The target is a DUF982 domain-containing protein from Rhizobiaceae.

Target sequence: MSIEWKNSVSVRIGTGHAEMIKGPVEAFDALNNRWPAEHGALYVEAKSQCSDAVARGSADEGARNAFIDAAVEATLLA

Starting nanobody, numbered sequentially rather than by an antibody scheme: QVQLVETGGGLVQAGGSLRLSCAASGSLDNIFVMGWFRQAPGKEREFVATIFWGSGSTYYADSVKGRFTISRDNGKNMVYLQMHSLKPEDTAIYYCAAGRDYKSIKTGRNLYWGQGTQVTVSS

The predicted pose of the binder on its target:
């Protein structure tokens, strides 16, 4: 069972359909494999925090906040 | 709707300090960035500082780095701009702004705006 945040984050990456990111595993996958090529400071921070959350086995609301900021930076919130 | 009300403007001597406050109310669920802009007489409105609501990360215009600090409370209710080492060039109407994403801040579009508060820096 995947580690999940209390509340998911809705993003729209590349295709035009919204998707719900439920925790740091899915968030790291989105950041690492599917994110737009333009990477800002908040993208870098989100990758670090989500990776750490996965390694610790913790949902970590700080990682969720960092992921939201990366999505806000990249205009991906849906 | 989102409503923004700025307070804290006034007259201050060069080298002095002021703290601006922005009270936000209304439907804040879709607000993820807030910030400050300013407009001097005869000039275009310019970006001053922004804060991201998730982790509280900030960006500043080069002209204010090291002198101004943007901050927020734990909710989406209050944003502050602490201004130190004020210069006559900082004289402007300061506007609080709120929006959904950083693109809105960069373009100055799709933002909610306050009515502004005057800051006047005398020599």
């Amino acid at each position: 069972m995947s580690i999940e945040w209390k509340n998911s984050v809705s993003v729209r990456i590349g295709t035009g359909h919204a998707e719900m990111i439920k925790g740091p595993v899915e968030a790291f996958d989105a950041l690492n494999n599917r994110w737009p090529a333009e990477h800002g400071a908040l993208y870098v921070e989100a990758k670090s925090q989500c990776s750490d959350a996965v390694a610790r086995g913790s949902a970590d609301e700080g990682a969720r906040n960092a992921f939201i900021d990366a999505a806000v930076e990249a205009t991906l919130l849906a | 709707q989102v409503q923004l009300v700025e307070t804290g403007g006034g007259l201050v001597q060069a080298g002095g300090s002021l703290r601006l406050s922005c009270a936000a109310s209304g439907s804040l669920d879709n607000i993820f960035v807030m910030g400050w802009f300013r407009q001097a007489p005869g000039k275009e409105r310019e970006f001053v500082a922004t804060i991201f609501w998730g982790s509280g990360s900030t960006y500043y215009a080069d002209s204010v780095k090291g002198r101004f600090t943007i901050s927020r409370d734990n909710g989406k209710n209050m944003v502050y701009l602490q201004m130190h080492s004020l210069k006559p060039e900082d004289t402007a109407i300061y506007y609080c702004a709120a929006g959904r994403d950083y693109k809105s801040i960069k373009t100055g579009r799709n933002l909610y705006w306050g009515q502004g508060t005057q800051v006047t820096v005398s020599s």

All structures and binding outcomes here are computed predictions, and none has been measured experimentally.

## Val33Ile + Gly54Asp

The binder's Val33 grazes target Val72, and its Gly54 backbone hydrogen-bonds to target Asp69. Is Val33Ile + Gly54Asp predicted to help binding, hinder it, or neither?

It is a large hindrance, leaving no reliable pose. An aspartate beside target Asp69 may be repelled, though the bulkier Ile33 could also contribute.

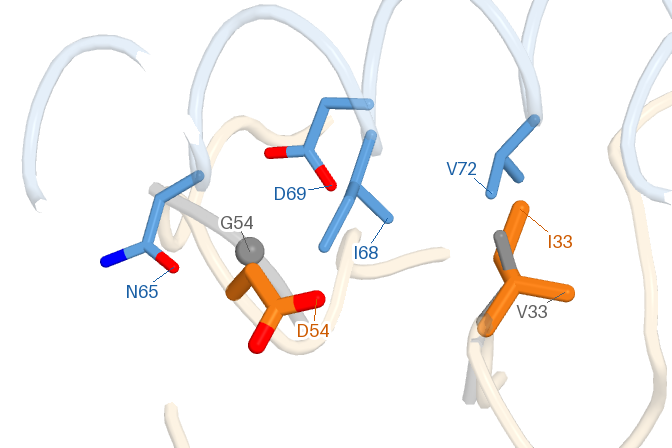
Val33Ile + Gly54Asp near target Asp69 and Val72, with old side chains gray, new ones orange and target residues blue. These views use one predicted model apiece and draw its polar contacts as dashes; the text counts only contacts that most of the models share.

## Ser57Phe + Gly108Glu

The binder's Ser57 rests against target Leu42, while Gly108 makes no lasting contact. Does Ser57Phe + Gly108Glu make for a weaker predicted binder?

No, a stronger one, and this variant becomes the baseline. Phe57 covers target Ala41 as well as Leu42, probably burying more nonpolar surface. Glu108 makes no steady contact, though an indirect contribution remains possible.

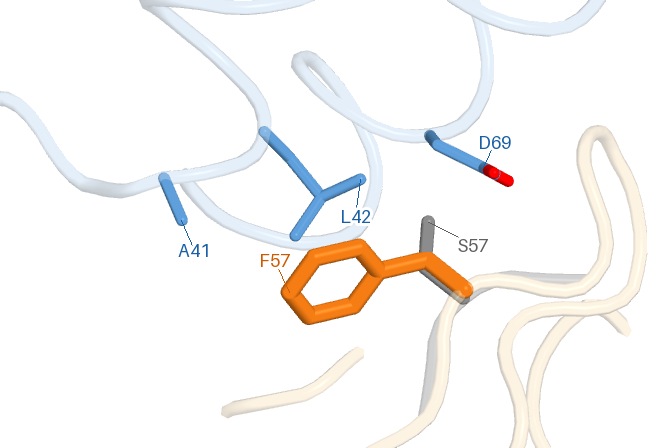
Ser57Phe beside target Ala41 and Leu42.

## Gly54Pro + Phe57Leu

The binder's Gly54 hydrogen-bonds to target Asp69, and Phe57 covers Ala41 and Leu42. How does Gly54Pro + Phe57Leu affect predicted binding?

Very unfavourably: no convincing complex emerges. Proline lacks a backbone NH to donate and may distort the CDR2 loop, while leucine offers less surface than phenylalanine.

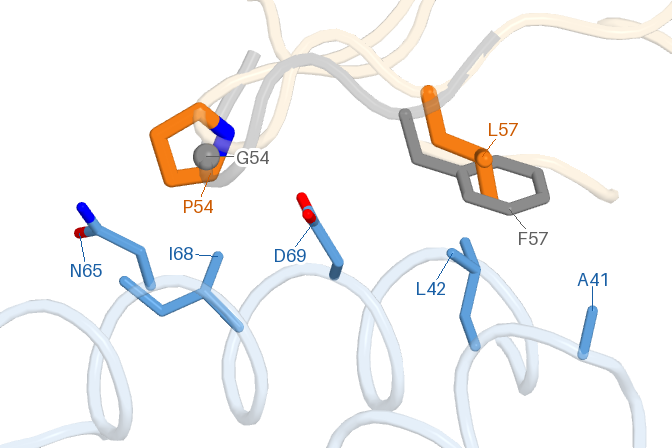
Gly54Pro + Phe57Leu near target Ala41, Leu42 and Asp69.

## Phe52Arg + Arg100Phe

The binder's Phe52 sits against target Leu42, Asp69, Val72 and Glu73. Its Arg100 touches Leu77 and hydrogen-bonds to the backbone of Leu77 and Ala78. After Phe52Arg + Arg100Phe, is it expected to bind more or less avidly?

Far less avidly, it seems, with no dependable pose. Arg52 would put charge against nonpolar side chains, and Phe100 cannot make arginine's hydrogen bonds.

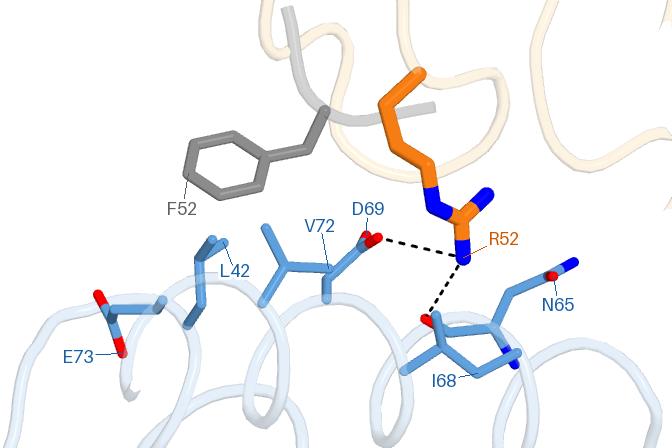
Phe52Arg among target Leu42, Asp69, Val72 and Glu73.

## Phe52Arg + Phe57Ser

The binder's Phe52 and Phe57 both touch target Leu42. What is the predicted verdict on Phe52Arg + Phe57Ser: help, hindrance or neither?

A severe hindrance, with no clear pose. The starting design docks with Ser57, so Arg52 is the likelier cause, despite the acidic target residues nearby.

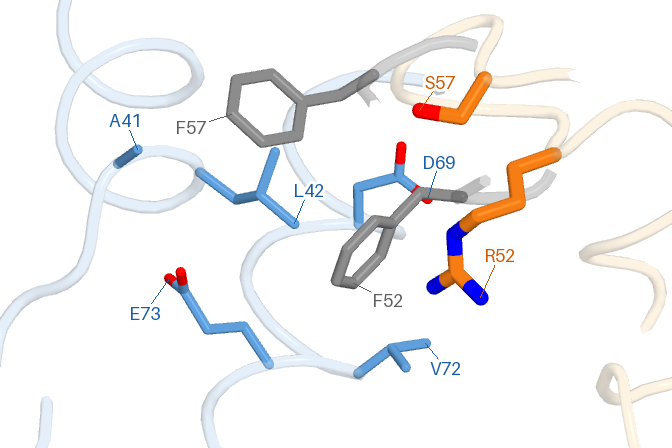
Phe52Arg + Phe57Ser near target Ala41, Leu42 and Val72.

## Phe32Arg + Phe52Arg

The binder's Phe32 lies on target Ile68, Val72 and Leu77, sharing Val72 with Phe52. Does Phe32Arg + Phe52Arg weaken predicted binding?

Yes, greatly, and no trustworthy pose remains. Two charged side chains are probably poor substitutes for rings covering a hydrophobic patch.

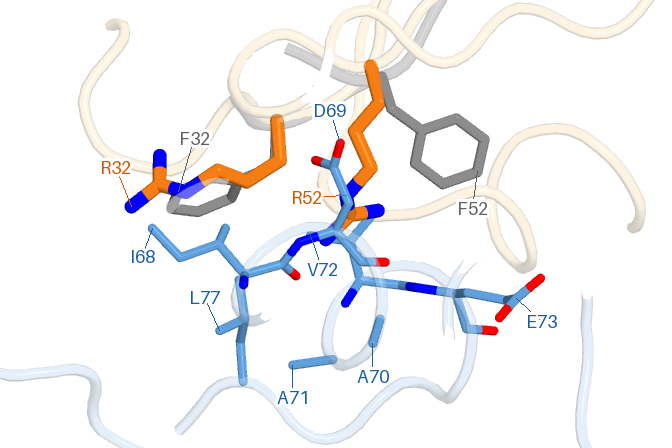
Phe32Arg + Phe52Arg overlaid on the baseline pose, near target Ile68, Val72 and Leu77.

## Gly54His + Tyr59Met

The binder's Gly54 meets target Asp69 through its backbone. Tyr59, initially hydrogen-bonded to target Glu73, has no steady contact in this baseline. What does Gly54His + Tyr59Met do to predicted binding?

Binding improves, and both mutations carry forward. His54 keeps the backbone bond and adds packing against target Asn65 and Ile68, a plausible source of the gain, while Met59 only brushes Leu42 and Glu73. Elsewhere, binder Ser55 settles against Asp69, Phe32 loses Ile68, and Arg100 keeps only its bond to Leu77.

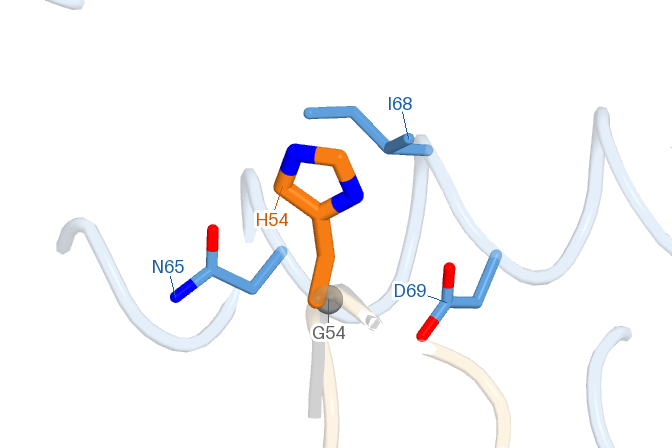
Gly54His beside target Asn65, Ile68 and Asp69.

## His54Ser + Asp101Glu

The binder's His54 contacts target Asn65, Ile68 and Asp69, and its Asp101 touches Val72 and Thr75. With His54Ser + Asp101Glu, is modelled binding more or less avid?

Apparently neither, so the baseline stays. Ser54 still touches Asn65 and Ile68, but its backbone bond shifts from Asp69 to Asn65. Glu101 loses Val72, which binder Tyr102 picks up. Such exchanges may cancel out.

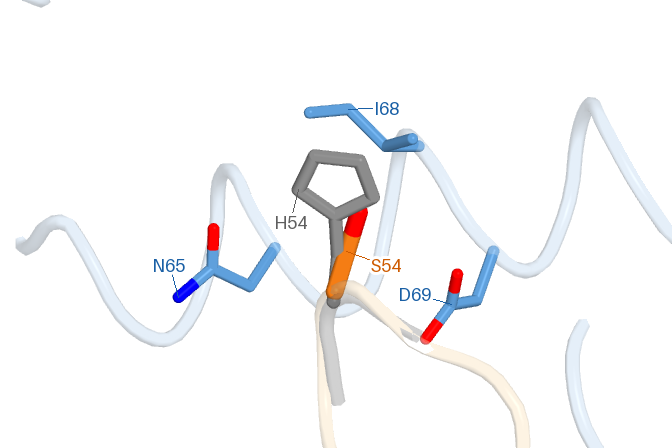
His54Ser beside target Asn65, Ile68 and Asp69.

## Phe32Pro + Phe52Tyr

The binder's Phe32 covers target Val72 and Leu77, and Phe52 also meets Val72. Would Phe32Pro + Phe52Tyr help or hinder predicted binding, or do neither?

It hinders badly, giving no credible complex. Proline removes an aromatic ring and constrains CDR1, and tyrosine's hydroxyl may not fit at position 52.

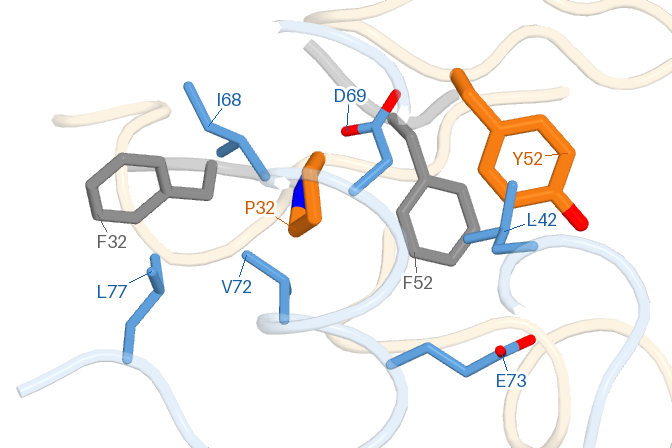
Phe32Pro + Phe52Tyr near target Leu42, Val72 and Leu77.

## Phe52Tyr + Phe57Tyr

The binder's Phe52 and Phe57 share target Leu42, with Phe57 also reaching Ala41. Is the Phe52Tyr + Phe57Tyr variant a weaker binder in the prediction?

Yes, much weaker, without a reliable pose. Only two hydroxyls are added, suggesting that at least one site lacks room or a hydrogen-bond partner for them.

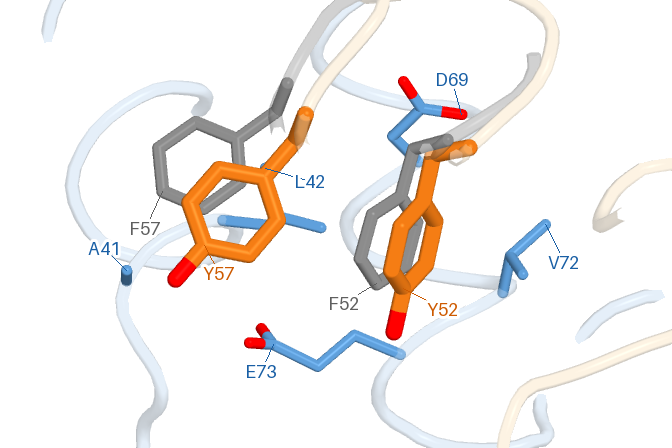
Phe52Tyr + Phe57Tyr near target Ala41, Leu42 and Val72.

## Phe32Leu + Tyr102Arg

The binder's Phe32 touches target Val72 and Leu77. Its Tyr102 lies against Glu73 and forms a backbone-to-backbone hydrogen bond with Val72. What is the computed effect of Phe32Leu + Tyr102Arg?

Strongly unfavourable: the binder finds no convincing position. Any attraction between Arg102 and target Glu73 seems unable to offset the loss of two rings.

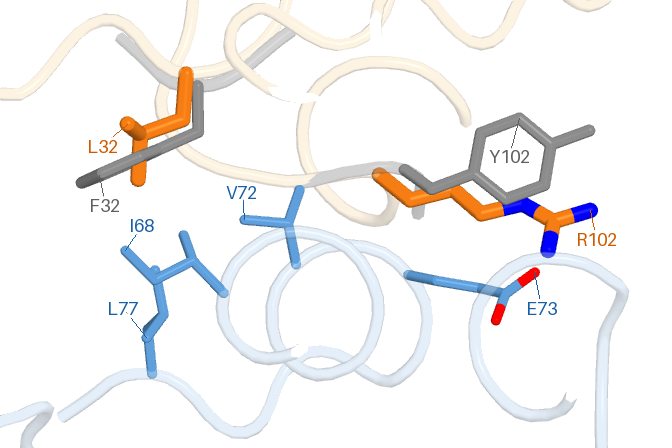
Phe32Leu + Tyr102Arg near target Val72, Glu73 and Leu77.

## Phe52Ala + Tyr102Glu

The binder's Phe52 and Tyr102 both contact target Val72 and Glu73. Should Phe52Ala + Tyr102Glu be expected to bind more or less avidly?

Much less avidly, with no dependable pose. Alanine probably leaves a cavity, and Glu102 would bring negative charge next to target Glu73.

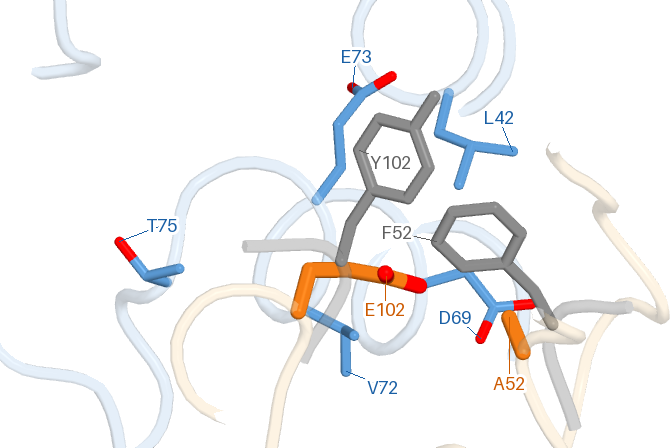
Phe52Ala + Tyr102Glu near target Leu42, Val72 and Glu73.

## His54Lys + Ser55Val

The binder's His54 touches target Asn65 and Ile68 and bonds to Asp69, which Ser55 grips through both backbone and side chain. Is His54Lys + Ser55Val a predicted help, a hindrance, or neither?

A major hindrance, leaving no clear pose. Valine has no hydroxyl to offer Asp69, and flexible lysine may pack less well than histidine.

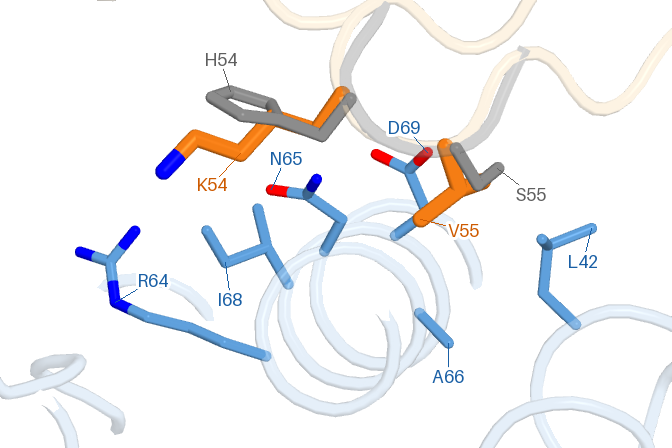
His54Lys + Ser55Val overlaid on the baseline pose, near target Asn65, Ile68 and Asp69.

## Trp53Asn + Ser55Thr

The binder's Trp53 only skims target Asp69, whereas Ser55 hydrogen-bonds to it. Does Trp53Asn + Ser55Thr weaken modelled binding?

No, it strengthens it, making this variant the baseline. Thr55 keeps the Asp69 bonds and adds contact with target Asn65 and Ala66, probably through its extra methyl group. Asn53 remains peripheral, though its share cannot be separated.

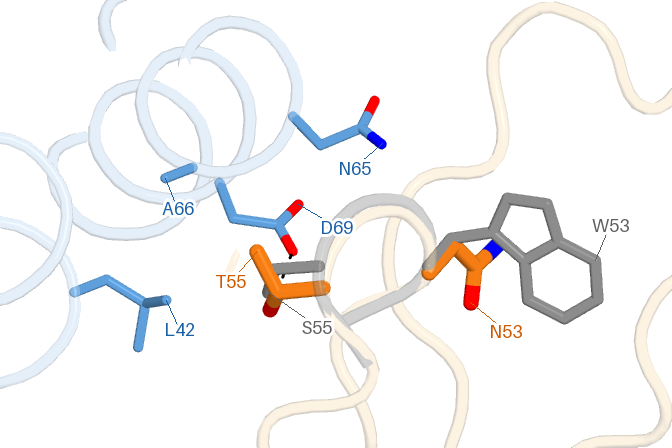
Trp53Asn + Ser55Thr near target Asn65, Ala66 and Asp69.

## Thr55Ser + Phe57Arg

The binder's Thr55 contacts target Asn65, Ala66 and Asp69, and Phe57 covers Ala41 and Leu42. How does predicted binding respond to Thr55Ser + Phe57Arg?

It suffers greatly. Ser55 holds Asp69 but loses Asn65 and Ala66, Arg57 loses Ala41, and binder Lys103 leaves target Thr75. The hydrogen bonds survive, so reduced packing is the likely cause.

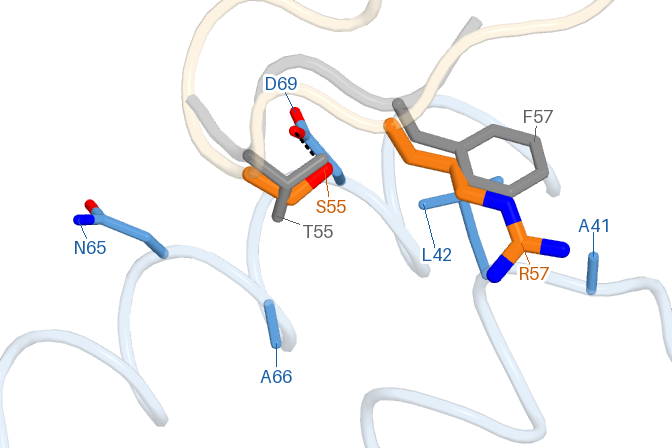
Thr55Ser + Phe57Arg near target Ala41, Leu42, Ala66 and Asp69.

## His54Glu + Tyr102Phe

The binder's His54 sits by target Asn65, Ile68 and Asp69, and Tyr102 by Val72 and Glu73. Does His54Glu + Tyr102Phe leave predicted binding more or less avid?

Less avid, it seems. Phe102 keeps tyrosine's contacts, while Glu54 keeps histidine's and also presses against Asp69. Like charges may repel there, although the missing Tyr102 hydroxyl could matter too.

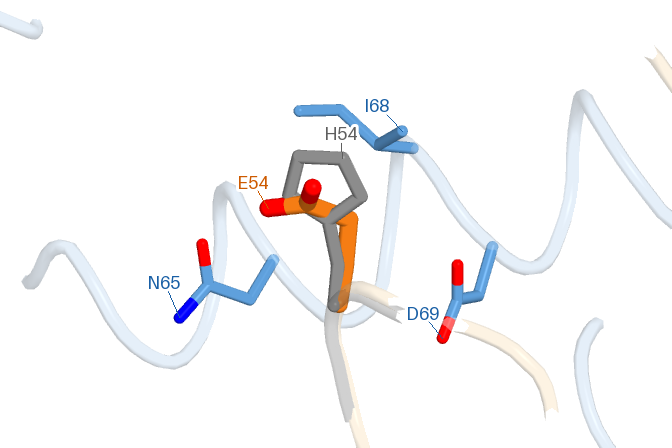
His54Glu beside target Asn65, Ile68 and Asp69.

## Tyr102Val + Lys103Arg

The binder's Tyr102 bonds to target Val72 and rests on Glu73, while Lys103 touches Thr75. By prediction, does Tyr102Val + Lys103Arg help, hinder or do neither?

It hinders. Both new residues keep the same partners, so the contacts do not explain the decline. Valine may simply cover less of Glu73.

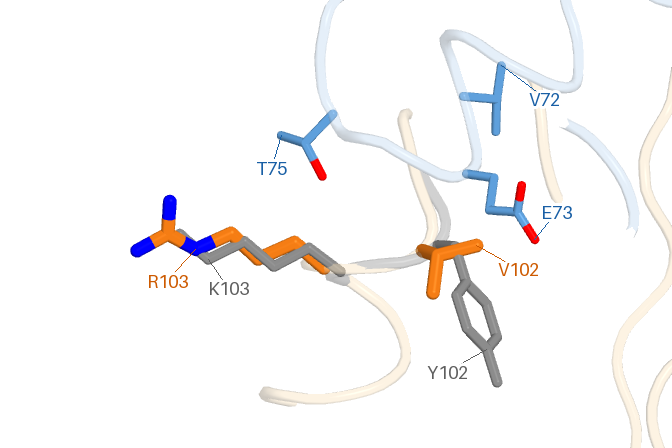
Tyr102Val + Lys103Arg near target Val72, Glu73 and Thr75.

## His54Asn + Lys103Asn

The binder's His54 touches target Asn65 and Ile68 and bonds to Asp69, and Lys103 meets Thr75. Is His54Asn + Lys103Asn expected to weaken binding?

Yes, by a large margin. Yet Asn54 adds a hydrogen bond to Asp69 and Asn103 still touches Thr75, so the contacts offer no explanation.

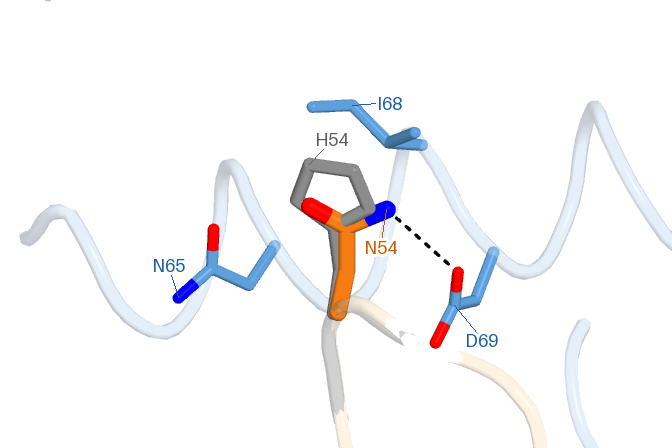
His54Asn beside target Asn65, Ile68 and Asp69.

## Asn53Thr + Phe57Ser

The binder's Asn53 grazes target Asp69, and Phe57 spans Ala41 and Leu42. What effect is Asn53Thr + Phe57Ser predicted to have?

An unfavourable one. Thr53 stays marginal, while Ser57 keeps Leu42 but loses Ala41. This mirrors the earlier gain with Phe57 and suggests that its ring matters.

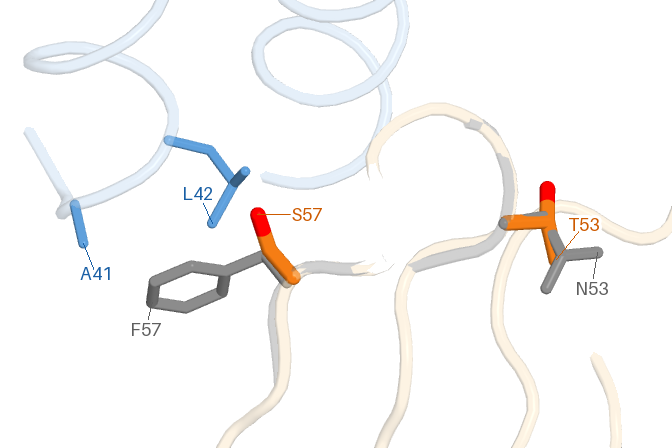
Asn53Thr + Phe57Ser near target Ala41 and Leu42.

## What does this target want from a binder?

The best design carries Trp53Asn + Gly54His + Ser55Thr + Ser57Phe + Tyr59Met + Gly108Glu. It has a confidently modelled interface and is predicted to bind far better than the starting nanobody.

Final sequence: QVQLVETGGGLVQAGGSLRLSCAASGSLDNIFVMGWFRQAPGKEREFVATIFNHTGFTMYADSVKGRFTISRDNGKNMVYLQMHSLKPEDTAIYYCAAGRDYKSIKTERNLYWGQGTQVTVSS

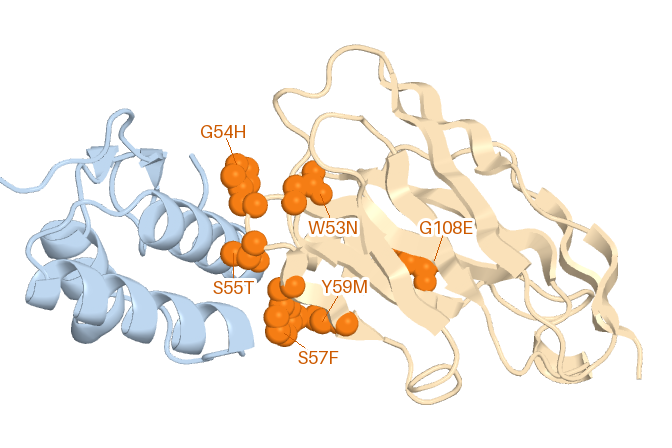
The final complex, with the target pale blue, the binder pale orange and mutated side chains as orange spheres.

The predictions favor phenylalanine at three binder positions: 52 against target Leu42, Asp69, Val72 and Glu73, 32 over Val72 and Leu77, and 57 over Ala41 and Leu42. Around the target helix bearing Asp69, they favor Thr55, which combines hydrogen bonding with packing, and His54, although a variant with Ser54 does about as well. In CDR3, they favor keeping Tyr102 against Val72 and Glu73, Arg100 bonded to the Leu77 backbone, and Asp101 and Lys103 beside Thr75.

They disfavor replacing any of the three phenylalanines, even with tyrosine at 52 or 57, as well as acidic residues or proline at 54 and loss of the hydroxyl at 55. Since mutations come in pairs, these single-position preferences are inferences. Overall, the modelled gains accompany added packing that preserves the hydrogen bonds to target Asp69.